The target is a DUF1659 domain-containing protein.

Target sequence: MSSKLQVRVSGIDFTYSEGAISGVTLRFNVTDPLGKINSNGRVDATTEEYMTAHFSEHGIEALPRLVAKKIAERYDIGEDIDLED

Starting antibody Fv, with heavy and light chains each numbered sequentially: VH: EVQLQESGPSLVKPSQTLSLTCSVTGDSVSRKHWSWIRKFPGNKLEYMGYILYDGDTYYHPSLKSRISITRDTSKNQYYLQLNSVTTEDTATYYCARFDGKYWGQGTSVTVSS VL: DIVLTQSPATLSVTPGDSVSLSCRASQSVLSLLHWYQQKSHESPRLLIKYASTRLSGIPSRFSGSGSGTDFTLSINSVETEDFGMYFCQQLVTFPVTFGGGTKLEIK

Computed backbone of the complex, before any changes:
């Protein structure tokens, strides 16, 4: 059985408009238990996406799941990631 | 199944410290976010604060000078400490998972001489 | 702080009636609003998350709608177990706040 990649969120930057959060940038690193992949970067999320993830049941996994979803949306993989479930 | 249970005193004297424990089973204190919420006489709810999976805390501004939320991940518990209580702190205290799906049964605390 | 104003404060109804409960926010909360039920001597129970998503196990007679500042919880054909308090909660900014509640009671 292969181990899956693990996303670690290393930083969060908020964008403000008219005194309110208008956007979120998540900085991330990828941990590969097999040691074959080394990756890091940034993704942008909307305020609603961030808050939905933050307030979800996923706790420590909430933001990594959001990062994975944002990355997947930019690849043509044809799959939606449900951040609430 | 996730279960939360509050424990602690039901009577505290003014100027003392209220200390409550939330015991969690079926879920991990170290992997989720957890809240303390209280309900005053007259049915007003107040979100007192919460502790994140990494131990960072956030407190209601009106309580910030006298509240502390802590945890012991080896016991799968988290705690409320409220210093310098007055009769206005008389309420039912709830622990809850941050997403609002699971709550303890609540513990009634009276602050009285 | 975001103030949530619930109206009416009390609804007196007969089982079988359909009702609507209002929650109005002092500023936009997007769709980041939850609805809770609390019966006497019980803990709050989450009914609706994110304005309109019913939790698993909640009867289909409960529904939520709205976004921004104006939100509604609807109960079609109230049953005797539905009597109690209903609270809205916003999740867009700290401190997290609740509405003052609506009491649903038997007429």
């Amino acid at each position: 059985m292969s181990s899956k990649l693990q996303v670690r969120v290393s930083g969060i930057d908020f964008t403000y408009s008219e005194g309110a959060i208008s956007g979120v940038t998540l900085r991330f690193n990828v941990t590969d238990p097999l040691g074959k992949i080394n990756s890091n970067g940034r993704v942008d999320a909307t305020t609603e996406e961030y808050m939905t993830a933050h307030f979800s049941e996923h706790g420590i996994e909430a933001l990594p799941r959001l990062v994975a979803k944002k990355i997947a949306e930019r690849y043509d993989i044809g799959e939606d990631i449900d951040l609430e479930d | 199944e996730v279960q939360l249970q509050e424990s602690g005193p039901s009577l505290v004297k003014p100027s003392q410290t209220l200390s409550l424990t939330c015991s969690v089973t079926g879920d991990s204190v170290s992997r989720k976010h957890w809240s303390w919420i209280r309900k005053f006489p007259g049915n007003k709810l107040e979100y007192m604060g919460y502790i994140l999976y990494d131990g960072d805390t956030y407190y209601h501004p009106s309580l910030k000078s006298r509240i502390s939320i802590t945890r012991d991940t080896s016991k799968n518990q988290y705690y409320l400490q409220l210093n310098s209580v007055t009769t206005e702190d008389t309420a039912t205290y709830y622990c809850a998972r941050f997403d609002g799906k699971y709550w303890g049964q609540g513990t009634s605390v009276t602050v009285s001489s | 702080d975001i103030v949530l104003t619930q109206s009416p404060a009390t609804l007196s109804v007969t089982p079988g009636d359909s009702v609507s409960l209002s929650c109005r926010a002092s500023q936009s909360v997007l769709s980041l609003l939850h609805w809770y039920q609390q019966k006497s001597h019980e803990s709050p129970r989450l009914l609706i998350k994110y304005a309109s998503t019913r939790l698993s196990g909640i009867p289909s007679r409960f529904s939520g709608s709205g976004s921004g500042t104006d939100f509604t919880l609807s109960i079609n054909s109230v049953e005797t177990e539905d009597f109690g308090m209903y609270f809205c909660q916003q999740l867009v900014t700290f401190p997290v706040t609740f509405g003052g509640g609506t009491k649903l009671e038997i007429k």

Every structure and every effect on binding described here comes from computation, not from experiment.

The first trial, heavy Lys32Pro in CDR-H1, is predicted to be harmful. The lysine lies against Glu57 and His58 in a target loop and hydrogen-bonds to the Glu57 backbone. The variant cannot be placed reliably, but proline cannot donate that bond and may also distort CDR-H1.

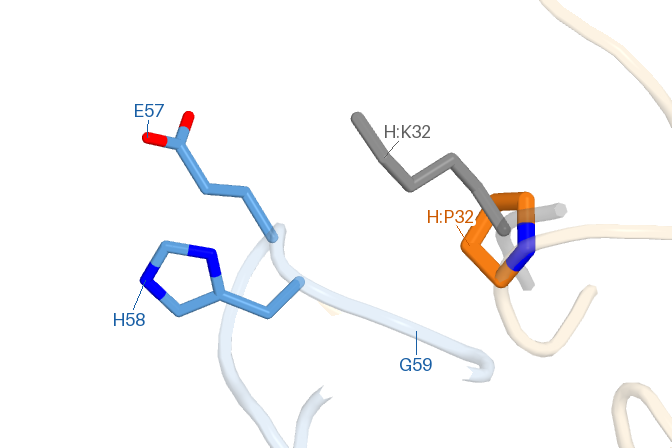
Heavy Lys32Pro near target Glu57, His58 and Gly59, with the old side chain gray, the new one orange and the target blue. Each close-up shows one of several predicted models, with close polar atoms joined by dashes; only those that persist from model to model count as bonds in the text.

Combining heavy Asp99His, light Leu32Trp and light Val96Lys is computed to be strongly unfavorable. The original residues meet target Ser56 and Glu57, Glu48 and Met51, and Phe55, respectively. Added bulk or a charge beside the phenyl ring could be responsible, but no dependable pose emerges and no single change can be blamed.

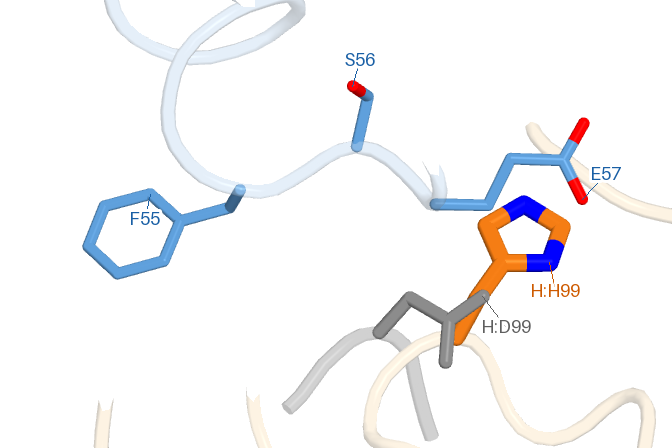
Heavy Asp99His with target Phe55, Ser56 and Glu57.

Heavy Lys32Pro returns alongside heavy Asp99Arg and light Leu91Asp, and the set is predicted to be very harmful. The binding geometry is uncertain. Proline alone costs less, so the other changes probably contribute, perhaps by placing a carboxylate where light Leu91 offers target Phe55 a nonpolar surface.

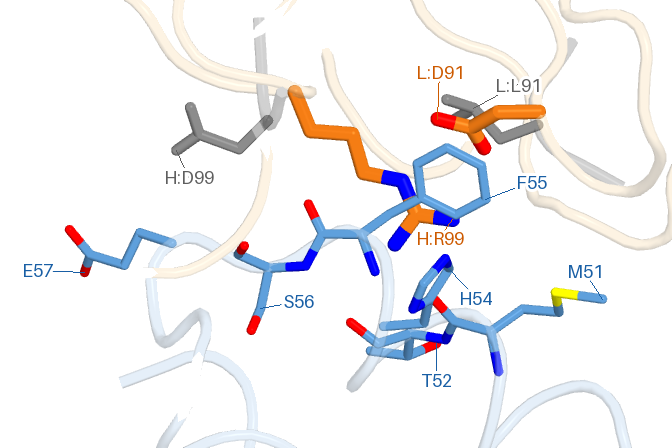
Heavy Asp99Arg and light Leu91Asp, overlaid on the earlier pose, near target Phe55, Ser56 and Glu57.

On its own, heavy Asp99Asn in CDR-H3 is computed to be highly unfavorable. The aspartate rests against target Ser56 and Glu57, so removing its charge might be expected to relieve repulsion with the glutamate. Instead the variant has no trustworthy pose, a result the contacts do not explain.

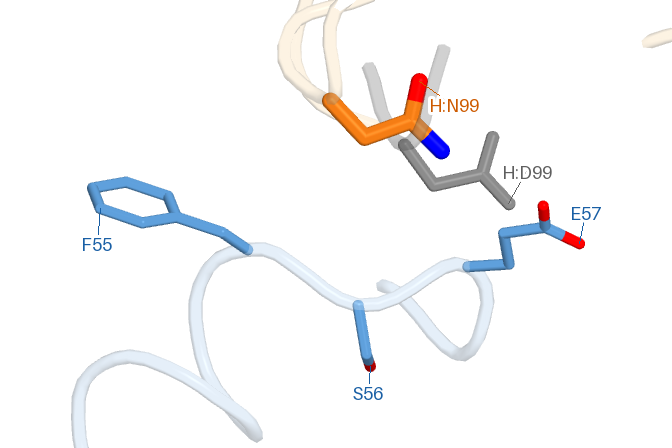
Heavy Asp99Asn beside target Phe55, Ser56 and Glu57.

Light Leu32His in CDR-L1 is predicted to be very harmful. The leucine sits against Glu48 and Met51 on a target helix. Histidine's placement is unresolved, but a flat, polar ring plausibly suits the methionine less well.

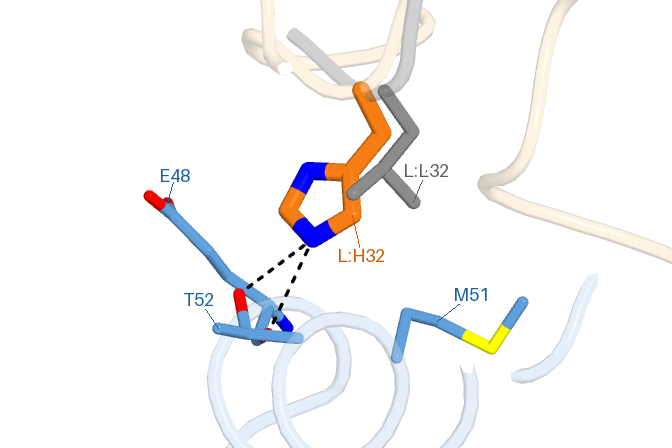
Light Leu32His with target Glu48, Met51 and Thr52.

Together, heavy Arg31Leu, heavy Tyr53Met and light Leu32Ile are computed to be strongly unfavorable. Heavy Arg31 forms a salt bridge with target Glu61 and a backbone hydrogen bond with target Ile60, which both it and heavy Tyr53 lean on. Leucine cannot keep the salt bridge, though without a reliable model the altered shapes at the other positions are equally suspect.

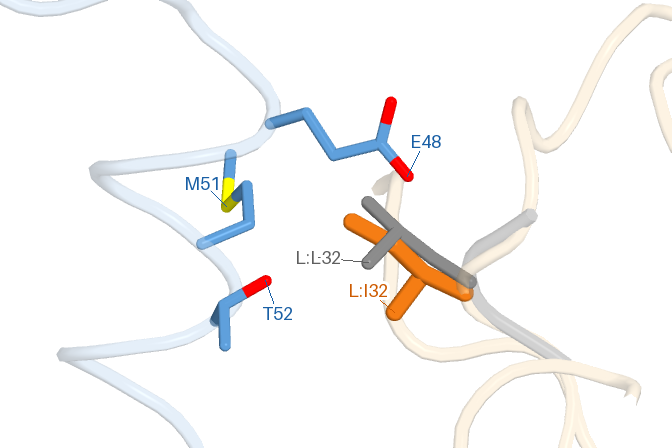
Light Leu32Ile, overlaid on the earlier pose, with target Glu48, Met51 and Thr52.

Light Leu91Val in CDR-L3 is predicted to be harmless, with no gain. Valine still reaches target Phe55, suggesting that a smaller aliphatic side chain suffices. The starting design remains the running best.

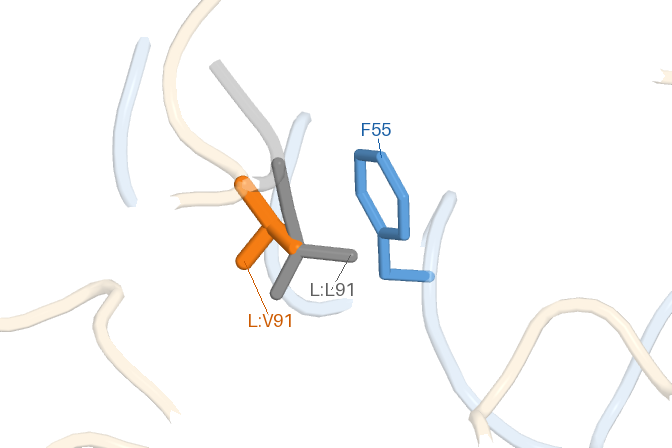
Light Leu91Val beside target Phe55.

Also in CDR-L3, light Thr93Gln is predicted to be helpful and enters the running best. Threonine has no consistent partner, whereas the longer glutamine just reaches Ala20 on a target strand. Extra reach may be the reason, although so faint a contact is thin evidence.

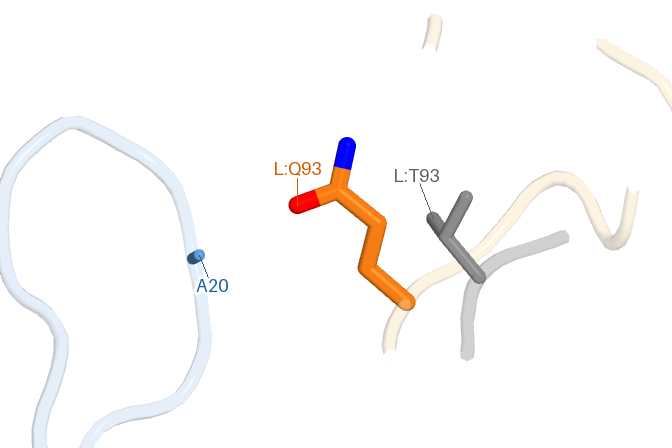
Light Thr93Gln beside target Ala20.

A trial of heavy Tyr53His, heavy Arg97Asn and light Ser31Asp is computed to be highly unfavorable against this new running best. No clear pose results. Asparagine cannot preserve the salt bridge from heavy Arg97 to target Glu57, aspartate brings like charge toward target Glu48, and histidine offers target Ile60 less nonpolar surface. Any of these could matter.

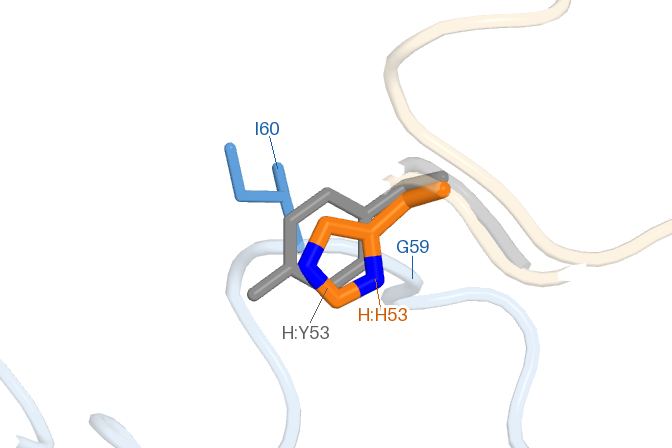
Heavy Tyr53His, overlaid on the earlier pose, with target Gly59 and Ile60.

Light Ser31Arg in CDR-L1 is computed to be neutral and is not kept. Like the serine, arginine only grazes target Glu48. An opposite charge nearby does not guarantee a salt bridge.

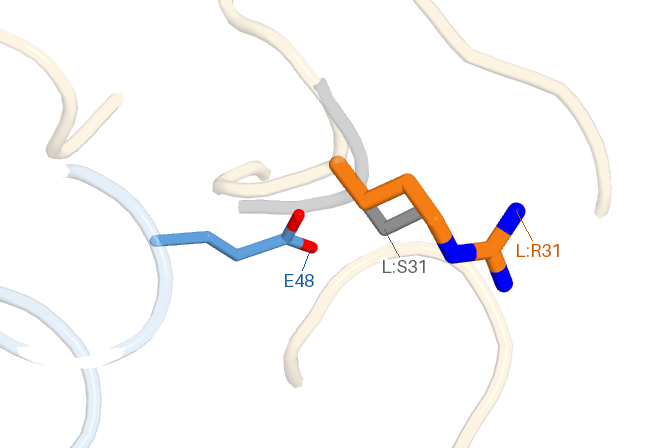
Light Ser31Arg near target Glu48.

One position earlier, light Leu30Arg is predicted to be harmful. Leucine lies across Thr47 and Glu48 of the target helix, while arginine keeps only Glu48 and forms no salt bridge. Some packing seems to be lost with nothing in return.

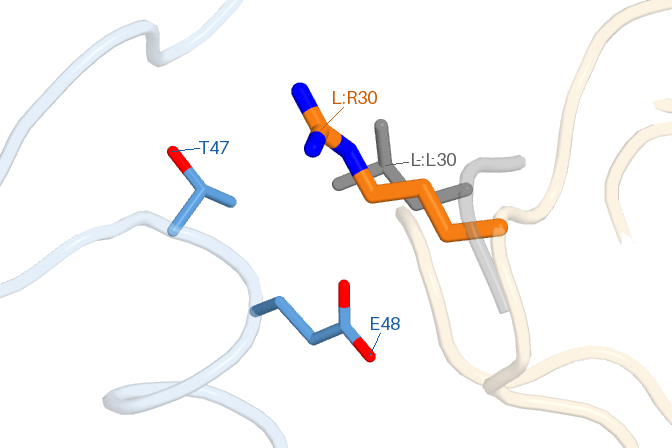
Light Leu30Arg with target Thr47 and Glu48.

In CDR-H1, heavy His33Ser is predicted to be harmless, leaving the running best as it is. Serine gives up the histidine's contact with target Gly59, but heavy Tyr53 now settles against that glycine, which may compensate.

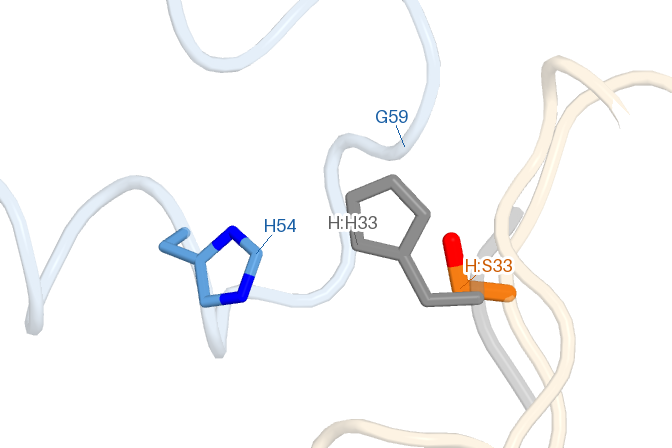
Heavy His33Ser near target His54 and Gly59.

Light Leu91Trp is computed to be strongly unfavorable. Leucine and valine both fit against target Phe55, whereas the tryptophan variant finds no convincing pose. The likely lesson is that this space has a size limit, even for a hydrophobic side chain.

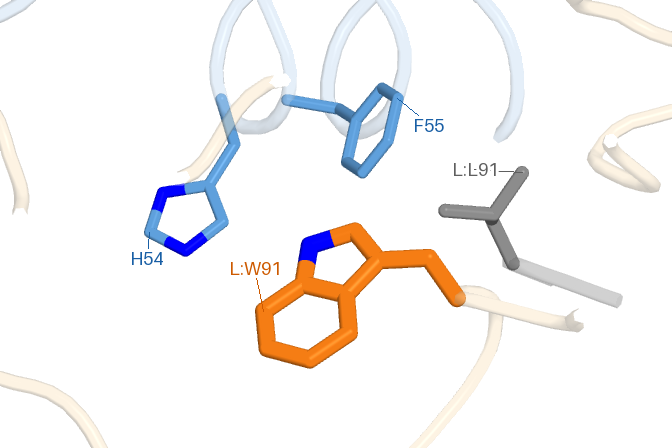
Light Leu91Trp with target His54 and Phe55.

Heavy Leu52Phe in CDR-H2 is predicted to be harmful. In the running best, leucine only brushes target His54, and phenylalanine engages it more fully. The contacts therefore do not account for the loss, and more contact need not mean a better design.

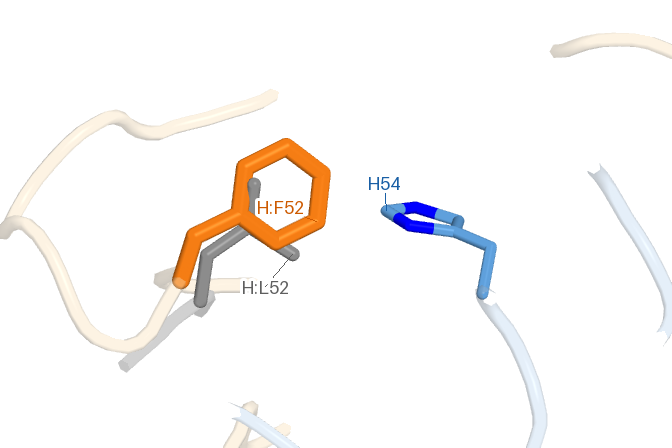
Heavy Leu52Phe beside target His54.

Heavy Phe98Gln in CDR-H3 is computed to be favorable and is carried forward. Phenylalanine covers target His54 and Phe55, while glutamine keeps only Phe55. Heavy Tyr50 now rests against target His54 and hydrogen-bonds to it, and heavy His33 bonds to its backbone. Removing the ring may let that target histidine find better polar partners.

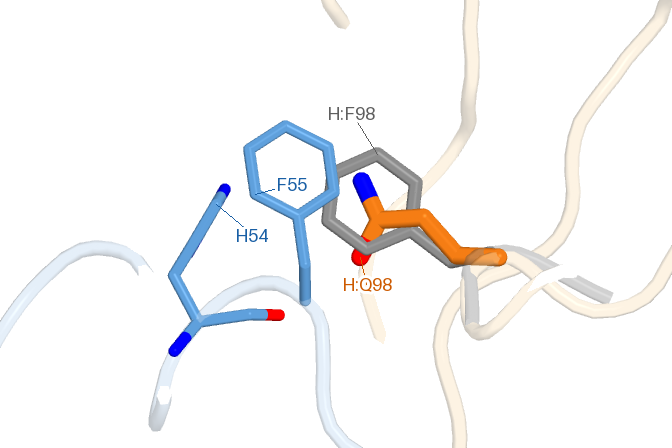
Heavy Phe98Gln with target His54 and Phe55.

Further along CDR-H3, heavy Lys101Arg is predicted to make no real difference and is not adopted. The charge is unchanged, and neither side chain holds a lasting contact with the target.

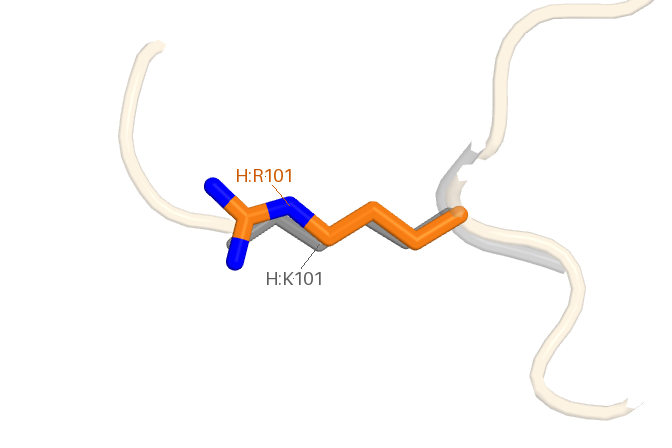
Heavy Lys101Arg, with no target residue close enough to be drawn.

As a group, heavy His33Asn, light Leu30Phe and light Val92Ser are predicted to be helpful, and all join the running best. Asparagine only skims target His54 and Gly59, losing the histidine's hydrogen bond. Phenylalanine keeps leucine's contact with target Glu48, and serine, like valine, brushes target Thr47 and Met51. Elsewhere, heavy Tyr50 gains contact with target Phe55, while heavy Lys32 loses its bond to the target Glu57 backbone. Better enclosure of Phe55 may outweigh the lost bonds, but no one change can take the credit.

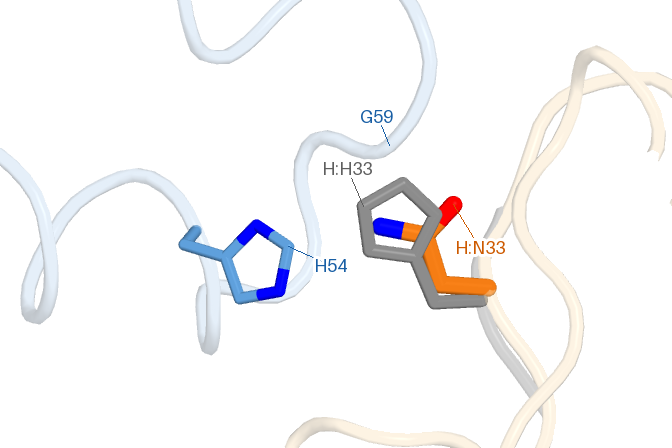
Heavy His33Asn near target His54 and Gly59.

Heavy Gln98Asn is computed to be neutral, so glutamine stays. The shorter amide still lies against target Phe55, suggesting some latitude in length here.

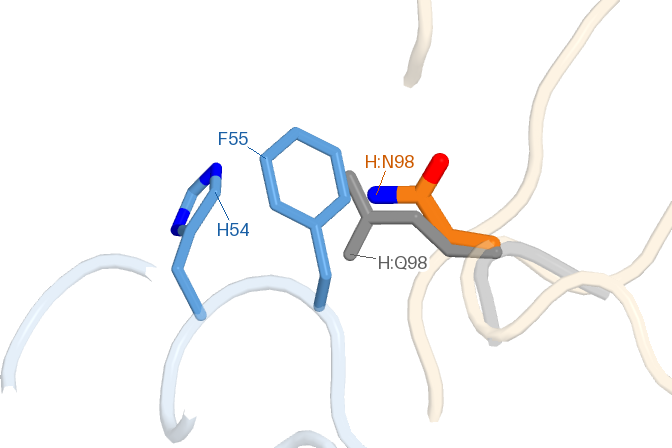
Heavy Gln98Asn with target His54 and Phe55.

The overall best design carries heavy His33Asn and Phe98Gln with light Leu30Phe, Val92Ser and Thr93Gln. It is computed to be far more favorable than the start, with moderate confidence in the modelled interface.

Its sequence is: VH: EVQLQESGPSLVKPSQTLSLTCSVTGDSVSRKNWSWIRKFPGNKLEYMGYILYDGDTYYHPSLKSRISITRDTSKNQYYLQLNSVTTEDTATYYCARQDGKYWGQGTSVTVSS VL: DIVLTQSPATLSVTPGDSVSLSCRASQSVFSLLHWYQQKSHESPRLLIKYASTRLSGIPSRFSGSGSGTDFTLSINSVETEDFGMYFCQQLSQFPVTFGGGTKLEIK

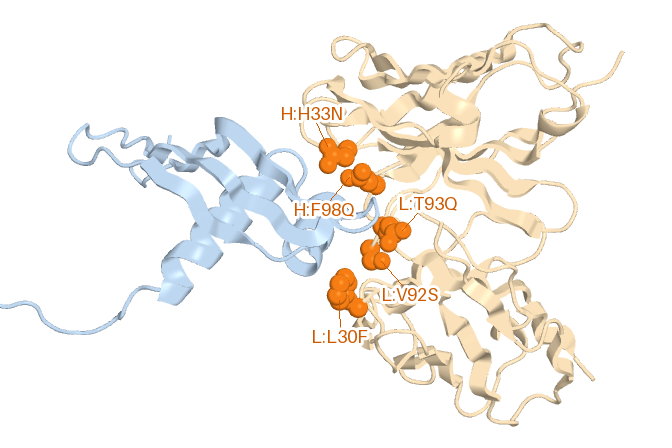
The final complex, with the target pale blue, the binder pale orange and side chains that differ from the start as orange spheres.

The predictions favor a binder that surrounds target Phe55 without crowding it. Light Leu91, Phe94 and Val96 and heavy Tyr50 supply the nonpolar surface, with leucine or valine suiting light position 91. An amide at heavy position 98 is preferred to phenylalanine, apparently leaving target His54 free to bond with heavy Tyr50. Along the target helix at Glu48 and Met51, they favor leucine at light position 32 and a hydrophobic residue at light position 30, while light Tyr50 bonds to the target Thr52 backbone. Glutamine at light position 93 extends the interface to target Ala20.

Around the target loop, the favored designs keep heavy Arg31 and Arg97 paired with target Glu61 and Glu57, and heavy Tyr53 against target Ile60, although none of these is tested alone. They also keep heavy Asp99 despite its like-charged neighbor. The predictions argue against proline at heavy 32, asparagine at heavy 99, phenylalanine at heavy 52, tryptophan at light 91, histidine at light 32 and arginine at light 30.